User: The target is a bacterial SCP orthologue domain-containing protein from the Terrabacteria group: MARAKIPDEVGGPATRAAVAGGADRETTATAVRYLLQLLAERAPGNTVEVRVPPFGAVQCIPGPRHTRGTPPNVIETDAATWLSLASGGTTWEEGVASGRIHASGQRASLEGLVPLRY

The starting nanobody, numbered sequentially like the target, is: DVQLVESGGGLVQAGGSLRLSCAASGFTDDIYLGYWGRQAPGKGREWVSGILASGAITAYAKSVKGRFTISRDNAKNTLYLQMNNLKPEDTALYYCARLALDEDGRVYWGQGTQVTVSS

This is the structural model for those sequences.
Amino acid sequence: MARAKIPDEVGGPATRAAVAGGADRETTATAVRYLLQLLAERAPGNTVEVRVPPFGAVQCIPGPRHTRGTPPNVIETDAATWLSLASGGTTWEEGVASGRIHASGQRASLEGLVPLRY
Amino acid sequence: DVQLVESGGGLVQAGGSLRLSCAASGFTDDIYLGYWGRQAPGKGREWVSGILASGAITAYAKSVKGRFTISRDNAKNTLYLQMNNLKPEDTALYYCARLALDEDGRVYWGQGTQVTVSS
């Protein structure tokens, strides 16, 4: 199954609308997915799974490909927190400290990778 | 059991118009990105135009902006591409696609409809 990308011509406007507030559910979903796509492009890899239910998830960040039994690296957060991280409204540290981001695993961090350029 | 079926392709003279349709069936999602792409012989796939299910955002590749118009009819679950002022470089297999806006992000593709623009 081929994975399609959200074009910048769709994702950019959707992201700007969602960050500004008041966007409908579909525009929000588009922004969330587009920003996840940008994260995966910035830091390609399969070390960390980033989930923003119900709208999207990606794998990202290069890392060791061996080590059987290594705990999975998972980051989960909601759409509002993800939009704030990606736009620079919340730092990674603030998001984790506030309990809005669930990060599990030794490598589960987006520090230095957010905010994104959209 | 989901399906996308394109129609409306054909042979047309440069400067002419065609309207493509993409009938969707079996889908249950209410948020998605619908779009048209094309593939000319010997070239990679090119994104052409996209529209959100709500219609809130429409967008076009630079090469077709001003000539092509994407639209949708929710009652018929159908996506359209109106192509005006066609040029020989628009010759391609045109396909519609639907990207689910959920965690899986599945993409569904139609089989395509051929558009051939002669001078």
């Amino acid at each position: 199954m081929a994975r399609a990308k959200i074009p910048d011509e769709v994702g950019g406007p959707a992201t700007r609308a969602a960050v500004a507030g008041g966007a409908d559910r579909e525009t929000t979903a588009t922004a969330v997915r587009y920003l996840l796509q940008l994260l995966a492009e910035r830091a390609p890899g399969n070390t960390v799974e980033v989930r923003v239910p119900p709208f999207g998830a990606v794998q990202c960040i290069p890392g060791p490909r061996h080590t059987r039994g290594t705990p999975p690296n998972v980051i989960e957060t909601d759409a509002a927190t993800w939009l704030s991280l990606a736009s620079g409204g919340t730092t990674w540290e603030e998001g984790v400290a506030s309990g809005r981001i669930h990060a599990s695993g030794q490598r589960a961090s987006l520090e230095g990778l957010v905010p994104l350029r959209y | 059991d989901v399906q996308l079926v394109e129609s409306g392709g054909g042979l047309v003279q440069a400067g002419g118009s065609l309207r493509l349709s993409c009938a969707a069936s079996g889908f249950t999602d209410d948020i998605y990105l619908g779009y048209w792409g094309r593939q000319a012989p010997g070239k990679g796939r090119e994104w052409v135009s996209g529209i959100l299910a709500s219609g809130a955002i429409t967008a076009y590749a630079k090469s077709v902006k001003g000539r092509f118009t994407i639209s949708r009819d929710n009652a018929k679950n159908t996506l359209y591409l109106q192509m005006n002022n066609l040029k020989p470089e628009d010759t391609a297999l045109y396909y519609c696609a639907r990207l689910a806006l959920d965690e899986d992000g599945r993409v569904y593709w139609g089989q395509g409809t051929q558009v051939t623009v002669s001078s």

Reply: All structures and outcomes here are computed predictions, and none is a measurement.

User: What does L99I, in the binder's CDR3, do?

Reply: Predicted binding is about the same. Leucine rests against target I6, whereas isoleucine only grazes K5. Binder L33 picks up the I6 contact, which may compensate. The starting design remains the parent, the best so far and the base for further substitutions.

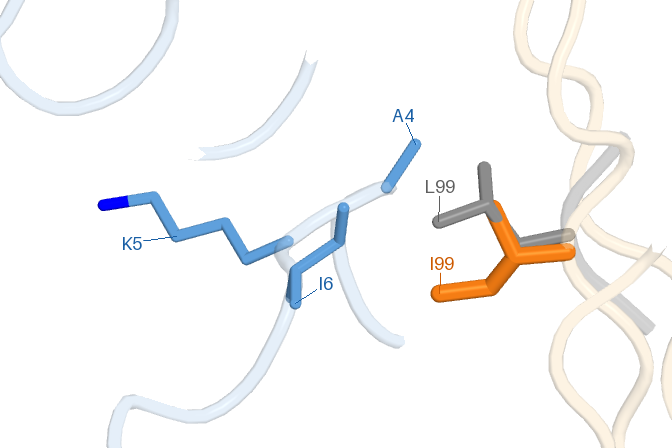
L99I beside target A4, K5 and I6, with the old side chain gray, the new one orange and target residues blue. Throughout, dashed lines are the polar contacts of just the one model drawn; the text goes by what most predictions agree on, which may be fewer bonds.

User: How about D30N and Y35F in CDR1, with D102S and V107G in CDR3?

Reply: The predicted effect is negative. F35 gains packing on target A4 and P7, and G107 swaps packing on A4 for a backbone hydrogen bond. However, position 102 loses its backbone bond to target R33, while binder I31 and L52 stop packing against target E26. No single substitution can be blamed.

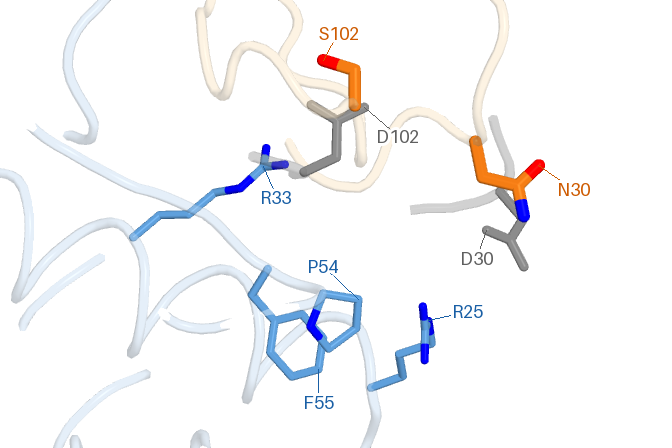
D102S and D30N, with target R25, R33, P54 and F55.

User: And A56G in CDR2?

Reply: It leaves predicted binding essentially unchanged. Alanine only brushes target D24 and T27, and glycine makes no lasting contact, so the methyl group probably contributes little. The parent stays.

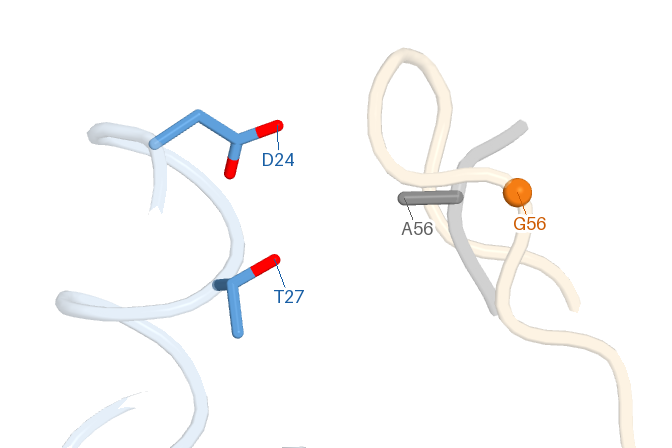
A56G near target D24 and T27.

User: What happens with L101M in CDR3?

Reply: The predicted effect is neutral, so leucine stays. Methionine keeps the contact with target R33 and also reaches I6 and T30. Perhaps offsetting that, binder L99 loses target I6, and binder Y32 loses its backbone bond to target E26.

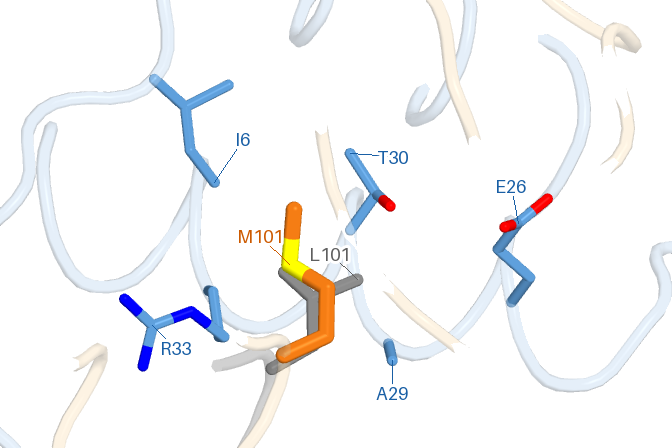
L101M among target I6, E26, A29, T30 and R33.

User: What about I31K and Y35M in CDR1, A59H in CDR2 and R106V in CDR3?

Reply: Predicted binding is much weaker. In the parent, I31 lies against target E26 and A59 against target E9, while the other two hardly touch. This design cannot be placed reliably on the target, so there are no new contacts to explain the loss.

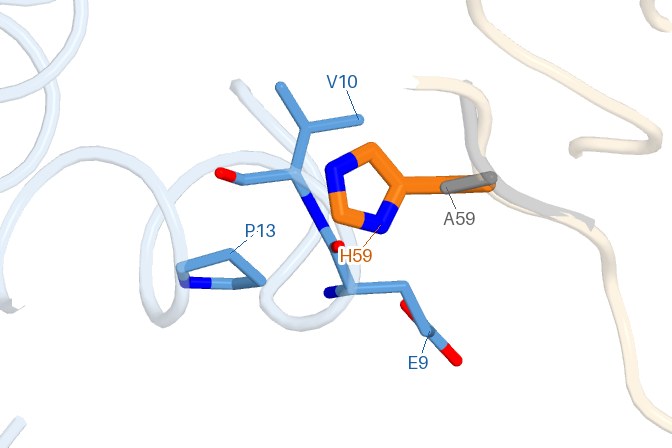
A59H, with the design laid onto the parent's pose, near target E9, V10 and P13.

User: What does I31F do alone?

Reply: It is predicted to weaken binding. Isoleucine contacts target E26, and phenylalanine adds R25, A29 and F55. That broader contact does not explain the result, though the rigid ring may fit awkwardly.

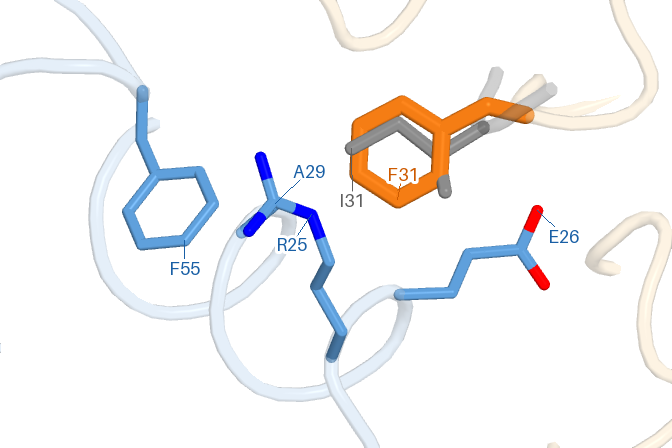
I31F with target R25, E26, A29 and F55.

User: Suppose I31R and L101W come with A53Y and I57L in CDR2?

Reply: The predicted effect is strongly negative. Both CDR2 positions keep their contacts, and W101 reaches target F55 as well as R33. But R31 has no stable partner, and the backbone bonds from binder Y32 to target E26 and binder D102 to target R33 disappear. The larger side chains may together displace the loops.

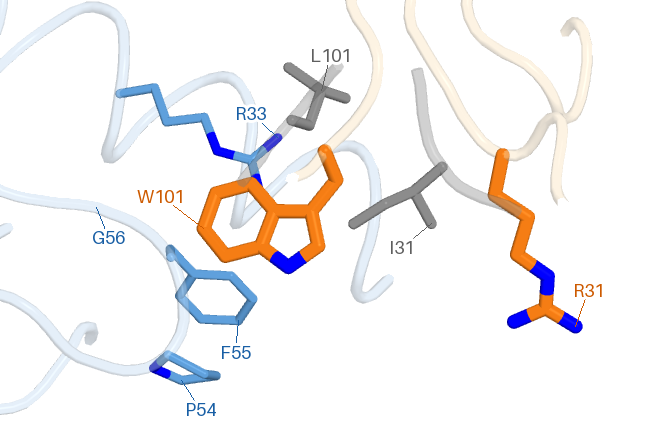
L101W and I31R, with the parent laid onto the new pose and target R33, P54, F55 and G56 drawn.

User: And Y32K in CDR1?

Reply: This is predicted to weaken binding greatly. Tyrosine's backbone hydrogen-bonds to target E26, but lysine scarcely meets that glutamate despite its opposite charge. The aromatic side chain may help hold CDR1 in shape.

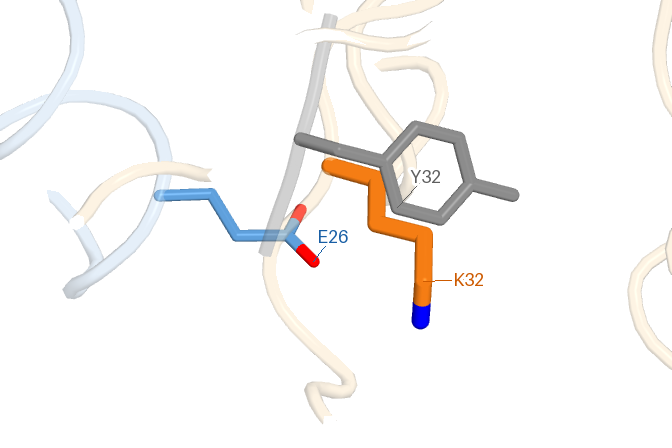
Y32K beside target E26.

User: What about I31L and G34S in CDR1, with G105Q and V107T in CDR3?

Reply: Predicted binding is stronger, and this design becomes the parent. L31 extends beyond target E26 to R25 and F55. Where glycine hardly touched, Q105 lies against target R3 and R33 and hydrogen-bonds to R33 and the A57 backbone. T107 keeps valine's packing on target A4 and bonds to its backbone, as a hydroxyl allows. S34, like the glycine before it, makes no steady contact.

Elsewhere, the backbone bond to target R33 passes from binder D102 to A100, and binder Y32 loses its bond to target E26. The added polar contacts plausibly help, but no substitution is isolated.

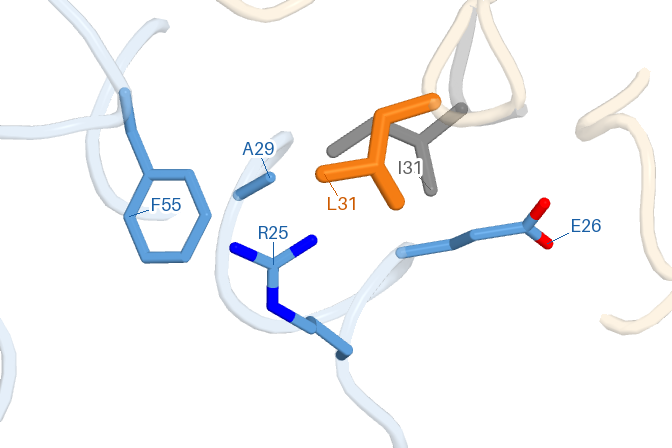
I31L with target R25, E26, A29 and F55.

User: On that parent, what do L99I, L101D, D102E and T107S do?

Reply: They make predicted binding far weaker. L101 packs against target A29, T30 and R33, whereas aspartate only skims R33. S107 keeps the bond to target A4 without the packing, I99 shifts from target A4 to I6, and E102 has no steady contact. Binder A100 also loses its bond to target R33. Reduced nonpolar packing is a plausible contributor.

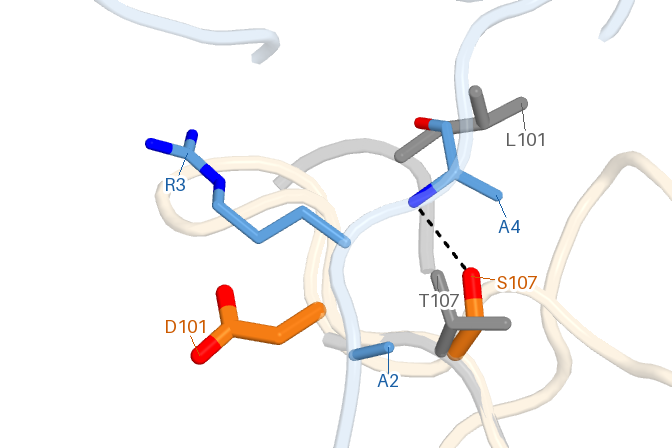
L101D and T107S, with the parent laid onto the new pose and target A2, R3 and A4 drawn.

User: How does L52V in CDR2 fare with L99P, E103N and T107V in CDR3?

Reply: The combination is predicted to weaken binding. E103 sits against target P53 and P54, with a backbone bond to P54, and asparagine retains none of this. V52 keeps target T30 but loses E26, P99 moves from target A4 to I6, and V107 gives up the bond to target A4. Binder S54 also trades its bonds to target E26 for one to D24. Any of these could matter.

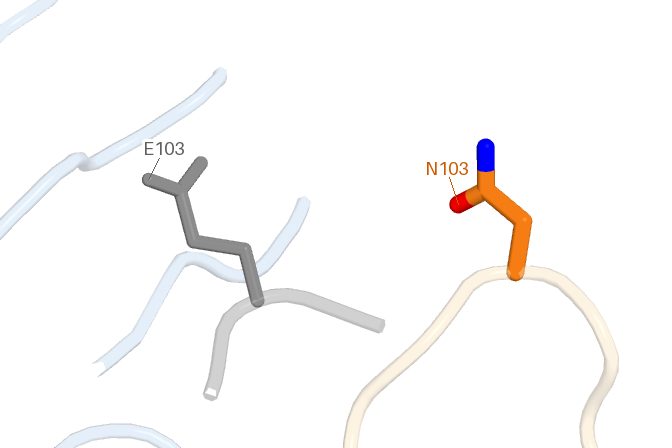
E103N, with the parent laid onto the new pose.

User: And L31I, A100P, Q105E and T107V?

Reply: Predicted binding is weaker. I31 loses leucine's contacts with target R25, E26 and F55. P100 keeps the backbone bond to target R33, while E105 still bonds to target A57 but no longer to R33. The bonds from position 107 to target A4 and from binder S54 to target E26 also go, so the cost may be spread across the loops.

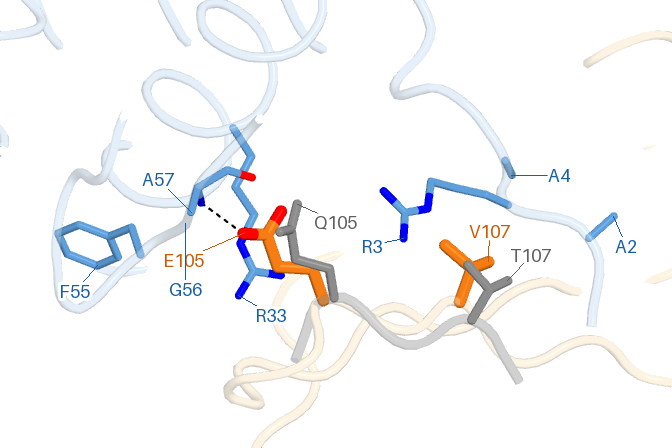
Q105E and T107V, with target residues including R3, A4, R33, G56 and A57.

User: What does L99F do by itself?

Reply: Its predicted effect is negative. Both side chains rest on target A4, so the contacts offer no explanation. The ring may simply be too bulky here.

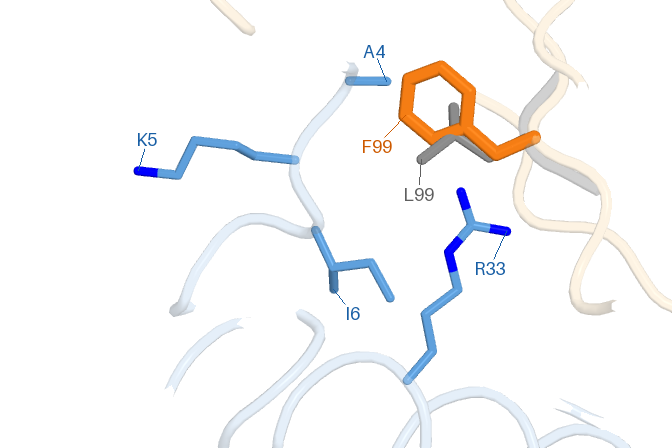
L99F near target A4, K5, I6 and R33.

User: And D104E in CDR3?

Reply: Predicted binding hardly changes, and the parent stays. Either acid only grazes target R3, so the extra length appears to add little.

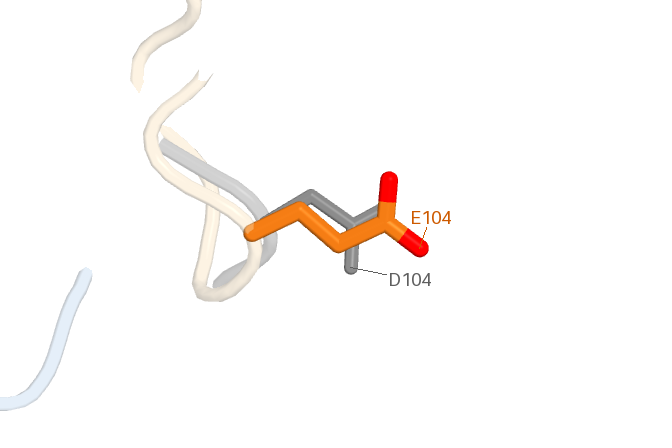
D104E in the binder's CDR3.

User: What about L99K?

Reply: It has a large negative predicted effect. Lysine replaces packing on target A4 with a hydrogen bond to its backbone. CDR1's contacts shift too: binder Y32 gains target E26, T30 and R33, while binder L31 loses target R25, E26 and F55. A charge in this nonpolar spot probably costs more than the bond repays.

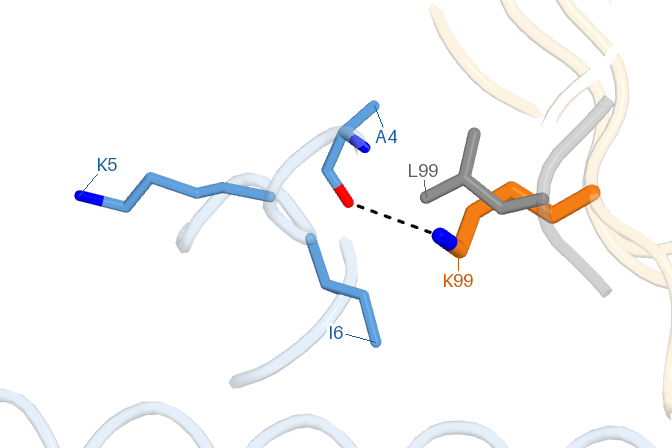
L99K beside target A4, K5 and I6.

User: How does A100S fare?

Reply: It is predicted to strengthen binding and joins the parent. Serine keeps alanine's backbone bond to target R33, and binder D102 regains its own backbone bond to that arginine. The benefit may be indirect, through the shape of CDR3.

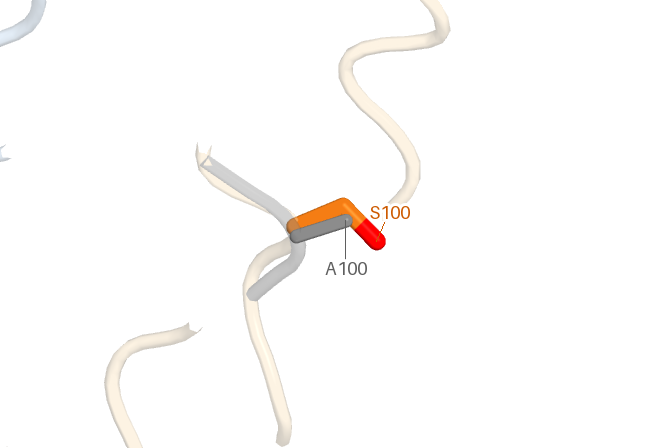
A100S in the binder's CDR3.

User: What does L99I do on this parent?

Reply: The predicted effect is positive, and the substitution is kept. Leucine here contacts target A4 and I6, and isoleucine only A4, so the contacts do not account for the gain. The same substitution is neutral in the starting design, suggesting that its value depends on the surrounding residues.

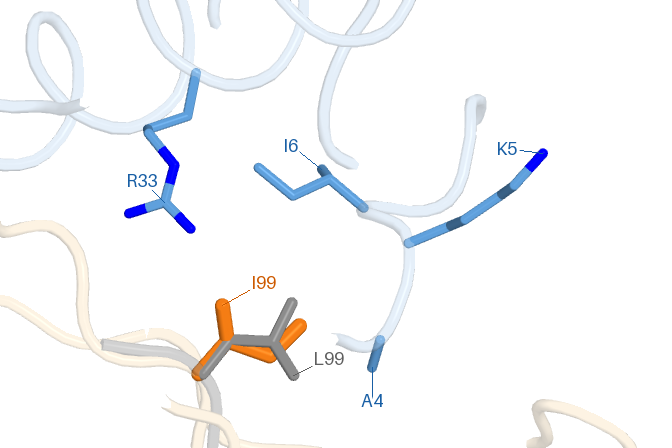
L99I with target A4, K5, I6 and R33.

User: Which design is best overall?

Reply: The one carrying I31L, G34S, L99I, A100S, G105Q and V107T. Its predicted binding is much stronger than the starting design's, and its interface is modelled with confidence.

Its sequence is: DVQLVESGGGLVQAGGSLRLSCAASGFTDDLYLSYWGRQAPGKGREWVSGILASGAITAYAKSVKGRFTISRDNAKNTLYLQMNNLKPEDTALYYCARISLDEDQRTYWGQGTQVTVSS

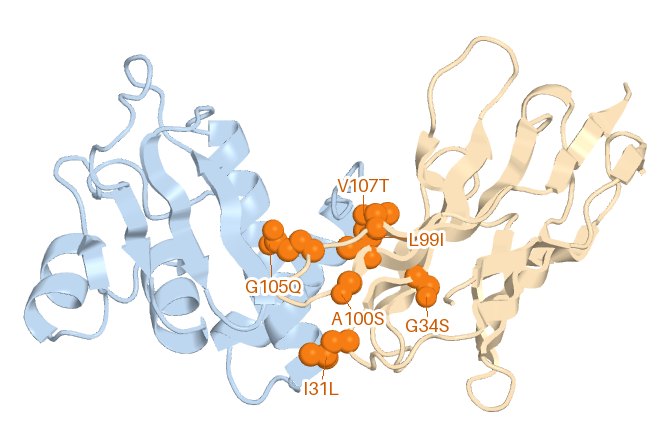
The whole complex, with the target pale blue, the binder pale orange and side chains that differ from the start as orange spheres.

User: What does this target want from a binder?

Reply: The predictions favor hydrogen bonds to two residues on a target helix, surrounded by medium-sized nonpolar side chains. Target E26 bonds to binder A53 and S54, and target R33 to the backbone of binder S100 and D102. Binder leucines 31, 52 and 101 pack along that helix, while binder L33, W47, I57 and A59 cover the target stretch from I6 to A14.

They also favor bonds to the backbone of the target's loops: binder E103 to target P54, Q105 to A57 and T107 to A4, though the evidence for these side chains comes from grouped substitutions. Single substitutions support serine at binder position 100, a branched aliphatic residue at 99 and tyrosine over lysine at 32.

The predictions argue against phenylalanine at 31 or 99 and lysine at 32 or 99, and less certainly against charges at 31 or 101. Neither extra contacts nor an opposite charge nearby is enough to ensure stronger predicted binding.